Scientist: The site on this amidase domain-containing protein from Ruminococcus gnavus mixes greasy side chains, exposed backbone and charges of both signs. How does a nanobody suit all of them at once?

The target is: MQPKEAYALINAKEYARAHAIIPDFSYRVYLSDCTNFASHILREGGFDPNPDWHYNGDLYPTGNLIWIQASGFVQYWSLIRGYLGEVCTDATEVNAYADEGDFLVWKNSDTYEWYHTQFVQSKNMLAEISCTQHTPNYFNVNFNSRVDSTTFDTNKVYIVDMP

The starting nanobody is: QVQLVESGGGLVQAGGSLTLSCVASGRTSKIYAMGWFRQAPGKEREFVAAIDISGDIINYADSVKGRFTISRDDAKNTVYLQMNSLKPEETAVYYCAAILSRRRRPLNGSYDYWGQGTQVTVSS

Computed backbone of the complex, before any changes:
């Protein structure tokens, strides 16, 4: 089940840059906005809404949890669209396997809760990624600066491996 | 190379149950997810259910949620689809599919290998 449209990475990155700090108010801004923002990036990156993945209040009202929730996002993009990437249990793996344009989805290993989604904005010459996200909102922050030696004791990161 | 072989299809009455199996062979260490798709005559192939290698990511088509359960047995390289409360409109050929290595990013995003399919017929 392949998408027919190509991923417009340049458009995705520019959207993420433009709206990382100041949200795009043509969309509802949620209290937990990380996955909603990720879905905006993919829409601007060339993926059209459809009955399975759409913005709440679009042509497909109700049932848009796949657009706004980390669990729905990872399930749809990894298994329905087939962009399944590595499961990472430390920062070295995240930096090794993620590339710009990918998404990171966080799961708590103890509670099994999917709770956060980030966009991979860039990767430097040392193979370190930087992320753009909402909740909290930031643009192009080095991944290593946001994790420590205990982060992966209770978390896993799932890569959505975009083309 | 990976080969996927489905089994467990057959004829069942509406409301009945079937369990499909898909056995993977070959370079199975490269499998990142396995899933089930189905195709009725004259219709496009549609997603049914899938599960990733870690067991952490599972998804179902809305039409089967609560009635179908996907599971895996890593020791046997096998994925199961338990189908309960079957409806006549679920008559189709059911295909097992797999996602392999993702090192080829521009080519990623699709299920790479497919089985030959197993017929499920649900009579009313």
């Amino acid at each position: 089940m392949q998408p027919k449209e190509a991923y417009a990475l340049i458009n995705a990155k520019e959207y993420a840059r433009a709206h990382a700090i100041i949200p795009d108010f043509s969309y509802r801004v949620y209290l937990s906005d990380c996955t909603n923002f990720a879905s905006h990036i993919l829409r601007e990156g060339g993926f059209d809404p459809n009955p399975d993945w759409h913005y709440n209040g679009d042509l497909y009202p109700t049932g848009n949890l796949i657009w706004i929730q980390a669990s729905g996002f990872v399930q749809y993009w990894s298994l329905i669209r087939g962009y399944l990437g590595e499961v990472c249990t430390d920062a070295t793996e995240v930096n090794a396997y993620a590339d710009e344009g990918d998404f990171l989805v966080w799961k708590n290993s103890d509670t099994y809760e999917w709770y956060h989604t980030q966009f991979v904005q860039s990767k430097n010459m040392l193979a370190e990624i930087s992320c753009t996200q909402h909740t909290p909102n930031y643009f192009n922050v080095n991944f290593n600066s946001r994790v420590d030696s205990t982060t992966f004791d209770t978390n896993k990161v799932y890569i959505v491996d975009m083309p | 190379q990976v080969q996927l072989v489905e089994s467990g299809g057959g004829l069942v009455q509406a409301g009945g149950s079937l369990t499909l199996s898909c056995v993977a062979s070959g370079r199975t260490s490269k499998i990142y997810a396995m899933g089930w798709f189905r195709q009725a005559p004259g219709k496009e192939r549609e997603f049914v259910a899938a599960i990733d290698i870690s067991g952490d990511i599972i998804n179902y088509a809305d039409s089967v949620k609560g009635r179908f359960t996907i599971s895996r047995d890593d020791a046997k390289n096998t994925v199961y689809l338990q189908m309960n409360s079957l409806k006549p409109e679920e008559t189709a050929v059911y295909y097992c599919a797999a996602i392999l290595s993702r090192r080829r990013r521009p080519l990623n995003g699709s299920y790479d290998y497919w089985g030959q399919g197993t017929q499920v017929t649900v009579s009313s």

Colleague: We can take it design by design, comparing each with the baseline, the best so far. The structures and binding effects may be plausible, but all are computed, not measured. Numbering runs sequentially along each chain, without an antibody scheme.

Scientist: How does Y111W, in the binder's CDR3, compare with the starting design?

Colleague: Its predicted affinity falls short. Y111 rests against target L79 and hydrogen-bonds to its backbone, whereas the tryptophan design yields no reliable pose. The larger ring may not fit, but there are no trustworthy contacts to confirm that.

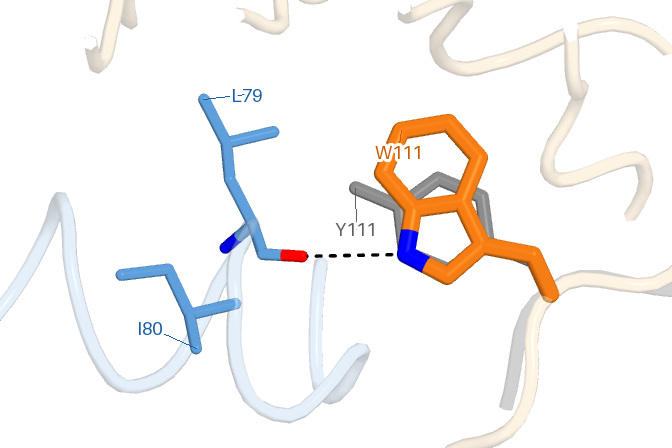
Y111W beside target L79 and I80, with the old side chain gray, the new one orange and target residues blue. Only one of the repeated predictions is pictured each time, with dashes for its possible hydrogen bonds; some don't hold up in repeat predictions, and the text doesn't count them.

Scientist: Does G109W, also in CDR3, improve binding?

Colleague: No, it is predicted to make binding worse. Binder G109 only grazes target R81, G82 and Y83, and with tryptophan the placement is again uncertain. The loop may need glycine's small size or flexibility. The starting design remains the baseline.

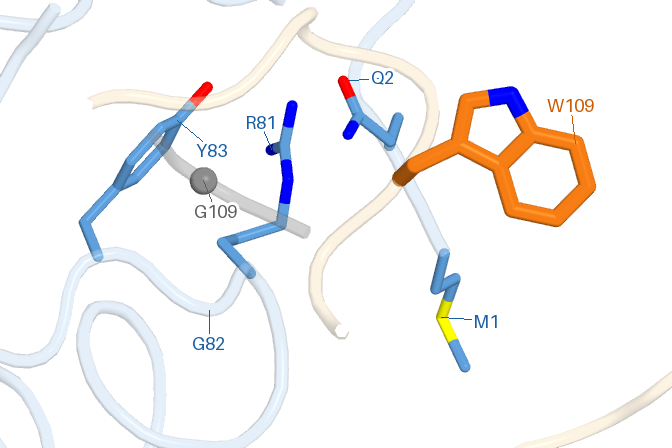
G109W laid onto the earlier design's pose, with target M1, Q2, R81, G82 and Y83.

Scientist: With Y32L in CDR1, would you expect a stronger or weaker binder?

Colleague: Much stronger, by prediction, and it becomes the baseline. Binder Y32 lies against target L84 and E86, hydrogen-bonding to the latter, while leucine sits against L84 and G85. Binder S101 now bonds to E86, G109 bonds through its backbone to target Y83, and Y111 reaches target G82, although I58 loses its backbone bond to target Q75. The smaller side chain probably lets CDR3 settle closer.

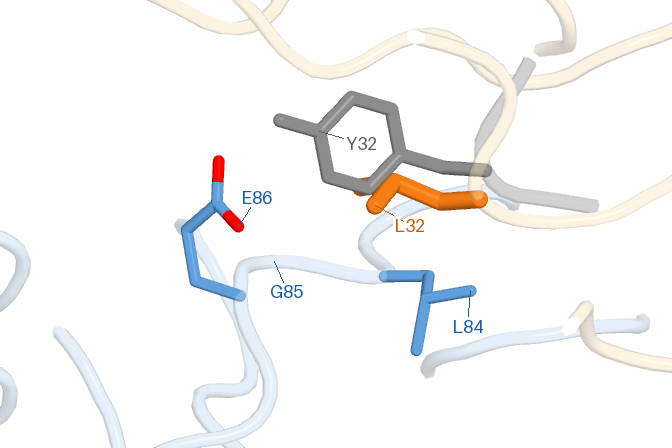
Y32L with target L84, G85 and E86.

Scientist: Does S101A, in CDR3, compromise recognition of the target?

Colleague: Yes, predicted recognition suffers badly. Alanine lacks the hydroxyl that bonds to target E86 and hardly reaches that residue. In this baseline the carboxylate appears to need its partner, so serine stays.

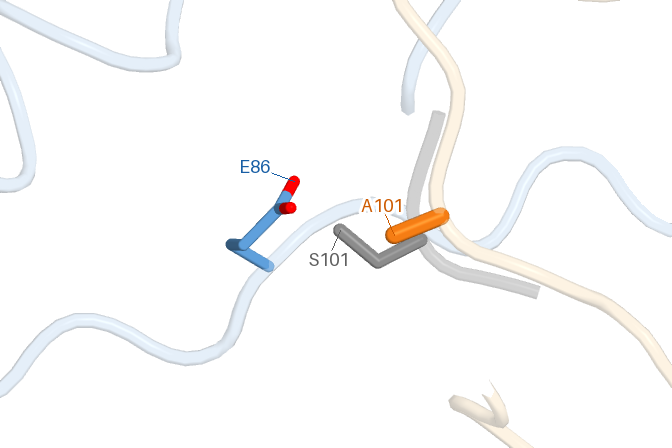
S101A with target E86.

Scientist: Does L32F reduce the binder's affinity?

Colleague: Yes, predicted affinity drops sharply, so leucine stays. Phenylalanine touches target E86 as well as L84 and G85, and some CDR2 contacts return. But binder S101 loses its bond to E86, and binder R105 loses its packing and salt bridge with target D161. Both aromatic residues fare worse than leucine here, suggesting that a ring gets in the way of CDR3.

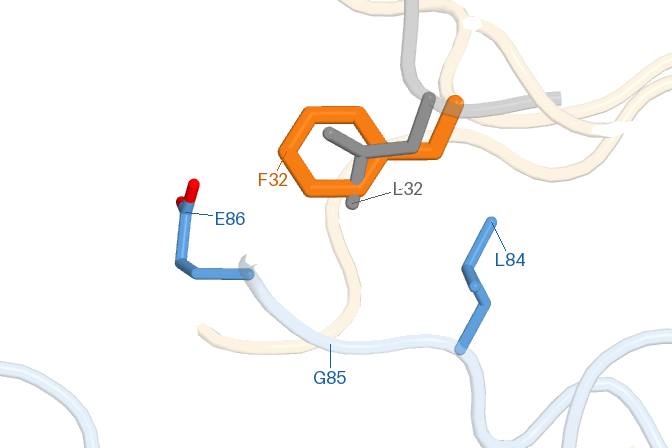
L32F with target L84, G85 and E86.

Scientist: Where does D56H, in CDR2, stand against the baseline?

Colleague: Far below it in predicted affinity. Binder D56 forms salt bridges with target K107 and K156, and both packs against and hydrogen-bonds to Y158. Histidine keeps only the hydrogen bond, and several CDR3 contacts disappear too. A mostly neutral ring is probably a poor substitute for a carboxylate beside lysines.

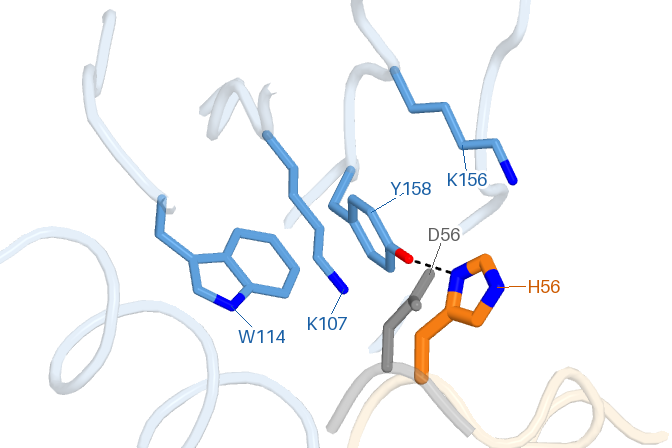
D56H with target K107, W114, K156 and Y158.

Scientist: Does I51E+P106F+G109L+Y111L help binding?

Colleague: No, predicted binding is much worse. Binder I51 in CDR2 and P106 in CDR3 make only glancing contact beforehand, but G109 bonds to target Y83 and Y111 grips L79 and G82. The pose shifts, and none of the replacements holds a steady contact. The salt bridge to target D161 passes from binder R105 to R102. Losing the G109 and Y111 anchors is a plausible cause, though no single change can be blamed.

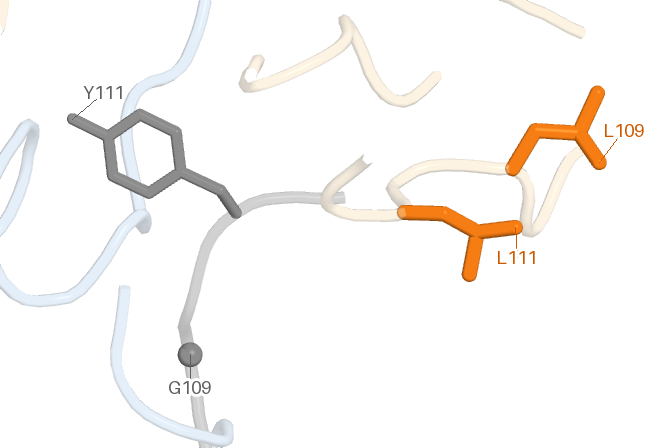
G109L and Y111L, with the old binder laid onto the new pose and no target residue near enough to draw.

Scientist: Would I57L, in CDR2, make a stronger or weaker binder?

Colleague: A stronger one, as modelled, and it is carried forward. Isoleucine lies against target Q75, L79, W114 and Y158. Leucine keeps those and also reaches V74. The two are the same size, but leucine branches farther from the backbone, which seems to suit this largely hydrophobic pocket.

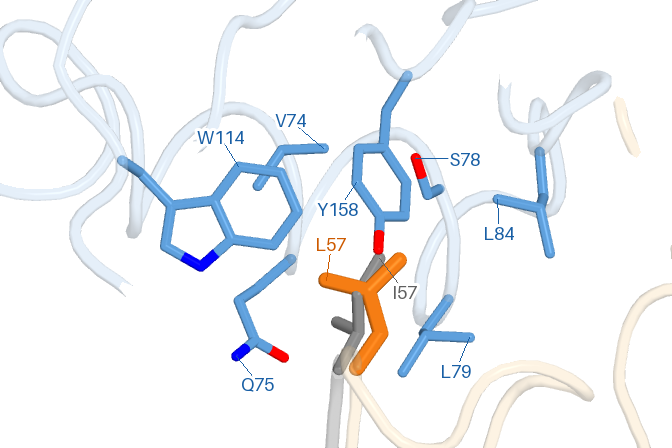
I57L with target V74, Q75, S78, L79, L84, W114 and Y158.

Scientist: Does I58Y+N59L+S101A+R105V impair recognition?

Colleague: No, predicted recognition improves, making this the baseline. In CDR2, Y58 makes a backbone bond to target Q75, which I58 only brushes. L59 gives up asparagine's bond to Q75 and its contact with L79, packing against Q75 and I80. In CDR3, V105 gives up arginine's salt bridge to target D161 and bond to the L84 backbone, and lies against Y83, D161 and P163. A101 loses the bond to target E86.

Scientist: Yet S101A alone is predicted to be very costly.

Colleague: Its companions may outweigh that cost, or the setting may alter it. Elsewhere, binder F47 gains target L79 and binder R102 bonds to the target's G82 backbone. Binder D56 swaps its salt bridge with K107 for a backbone bond and loses its bond to Y158. The gain belongs to the combination.

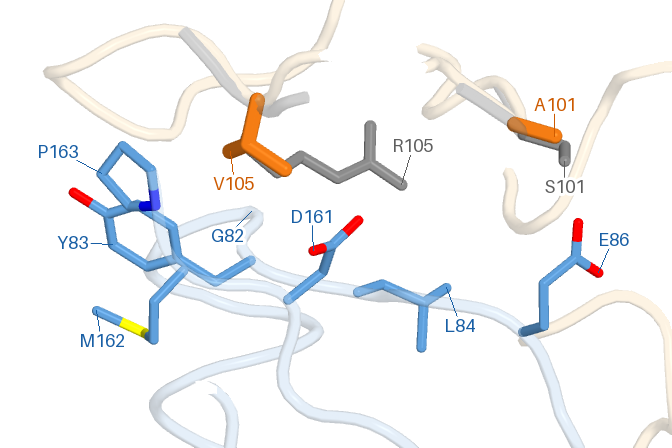
R105V and S101A with target G82, Y83, L84, E86, D161, M162 and P163.

Scientist: Does A33L+L57V+V105W+N108A lower affinity?

Colleague: Yes, computed affinity falls steeply, and the pose shifts. In CDR1, L33 presses on target L79 and L84, which alanine scarcely touches. But V57 leaves its pocket for target K107 and Y112, W105 retains only a faint touch on P163, and A108 loses asparagine's light contact with target R81 and Y83. Added bulk may displace the binder, though these changes cannot be separated here.

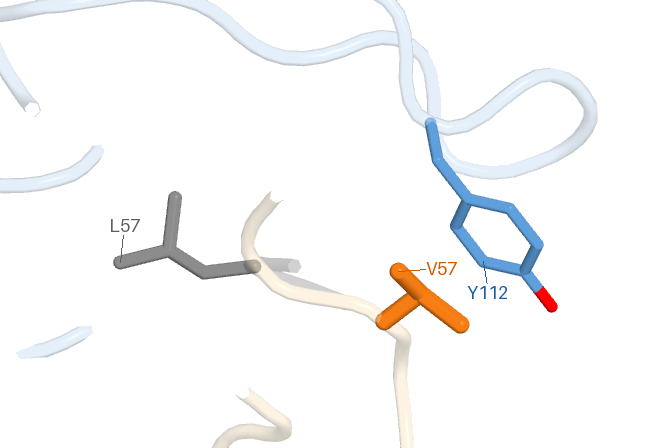
L57V with target Y112, the old binder laid onto the new pose.

Scientist: How does Y58I+L59N+V105R+N108G measure up to the baseline?

Colleague: It is predicted to bind less well. The reversions restore binder N59's bond to target Q75 and R105's salt bridge to D161, while binder D56 regains its salt bridge to K107. However, position 58 loses its backbone bond to Q75, and binder R102 and L107 lose their bonds to target G82 and Y83. G108 merely skims target E5. Recovering salt bridges is apparently not enough, although N108G clouds the comparison.

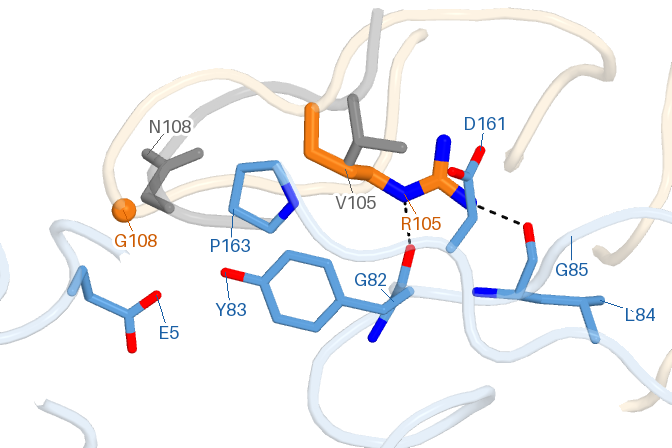
V105R and N108G with target E5, G82, Y83, L84, G85, D161 and P163.

Scientist: Does L59A improve binding?

Colleague: No, it is predicted to be roughly neutral, so leucine stays. Alanine touches target Q75 and L79 instead of Q75 and I80, suggesting that leucine's bulk is dispensable. Binder V105 also loses its packing, and the contacts don't explain why that costs so little.

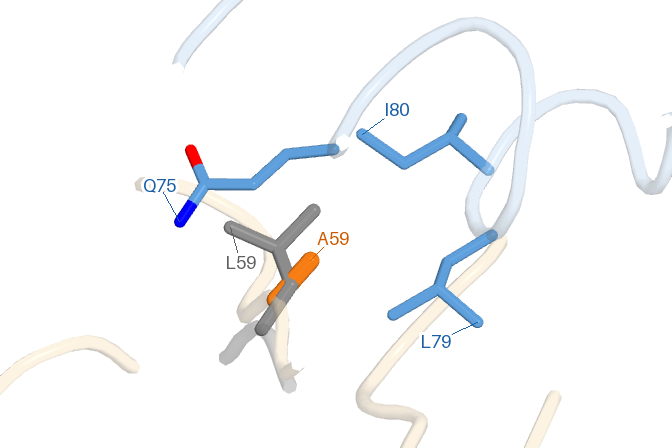
L59A with target Q75, L79 and I80.

Scientist: Would L59N give a stronger or weaker binder?

Colleague: A far weaker one, in the prediction. Asparagine touches only target Q75, with no hydrogen bond this time. Binder V105 loses target P163, and G109 loses its bond to Y83. Since alanine is tolerated, the likely problem is a polar amide left unpaired beside a greasy helix surface.

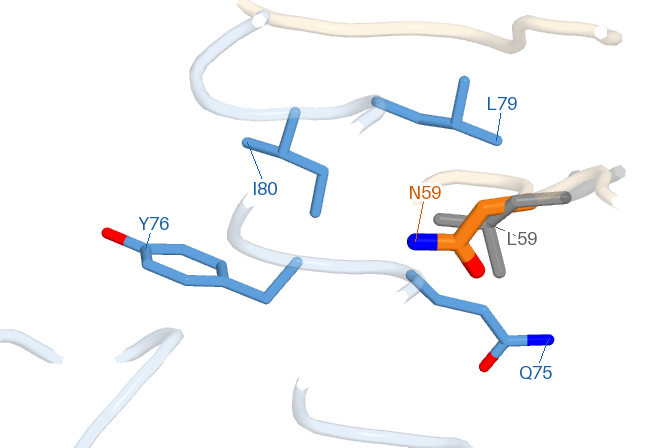
L59N with target Q75, Y76, L79 and I80.

Scientist: Does D56L compromise recognition?

Colleague: Yes, severely, according to the prediction. Aspartate has a backbone bond to target K107 and a salt bridge to K156, while leucine simply leans on K107. Binder V105 and Y111 also lose some packing. Together with the histidine design, this points to a need for negative charge here.

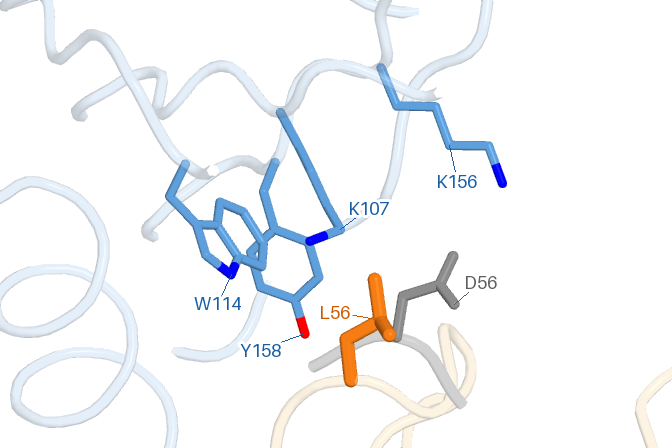
D56L with target K107, W114, K156 and Y158.

Scientist: Does L57V on its own reduce affinity?

Colleague: Yes, predicted affinity decreases greatly. Valine keeps target L79, W114 and Y158 but loses V74 and Q75. Binder D56 regains side-chain bonds to target K107 and Y158, while G109 loses its bond to Y83. Valine is probably too short to span the pocket, consistent with leucine also outdoing isoleucine.

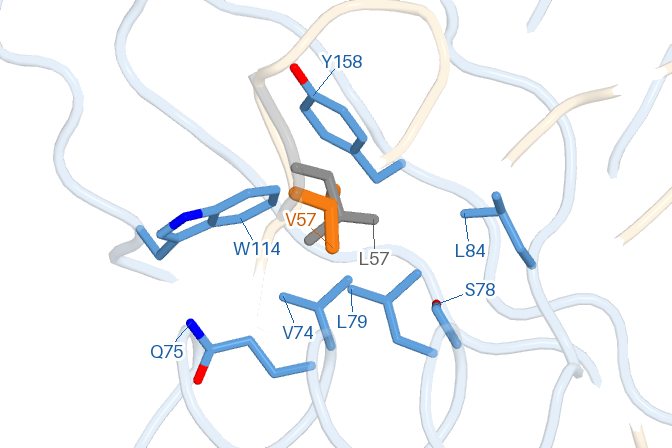
L57V with target V74, Q75, S78, L79, L84, W114 and Y158.

Scientist: Which design is best overall?

Colleague: The one carrying Y32L+I57L+I58Y+N59L+S101A+R105V. It is predicted to bind far better than the start, with a confidently modelled interface.

Its sequence is: QVQLVESGGGLVQAGGSLTLSCVASGRTSKILAMGWFRQAPGKEREFVAAIDISGDLYLYADSVKGRFTISRDDAKNTVYLQMNSLKPEETAVYYCAAILARRRVPLNGSYDYWGQGTQVTVSS

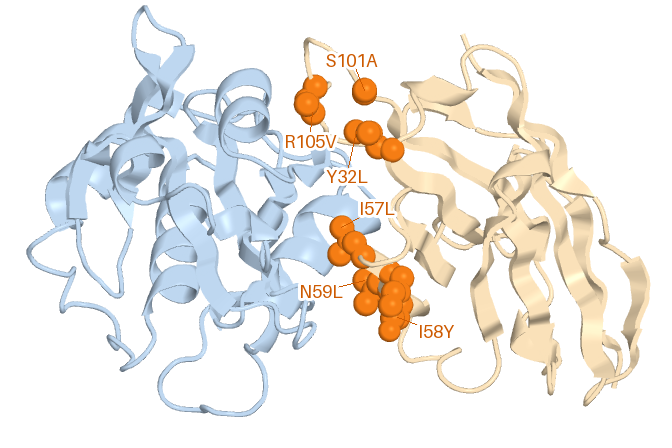
The whole final complex, with the target pale blue, the binder pale orange and side chains that differ from the start as orange spheres.

Scientist: So what does this target want from a binder?

Colleague: The predictions favor leucine at binder position 32, against target L84 and G85, and at 57, in the pocket lined by V74, Q75, L79, W114 and Y158. They favor aspartate at 56 beside the target's lysines, and a nonpolar side chain at 59, whether leucine or alanine. In CDR3 they favor keeping G109 and Y111, which help fasten the loop along the target from L79 to Y83. Binder Y58 and V105 are supported only as part of a combination, and serine at 101 is costly to remove alone.

They disfavor aromatic rings at 32, tryptophan at 109 or 111, losing the charge at 56, shortening 57, and an unpaired amide at 59.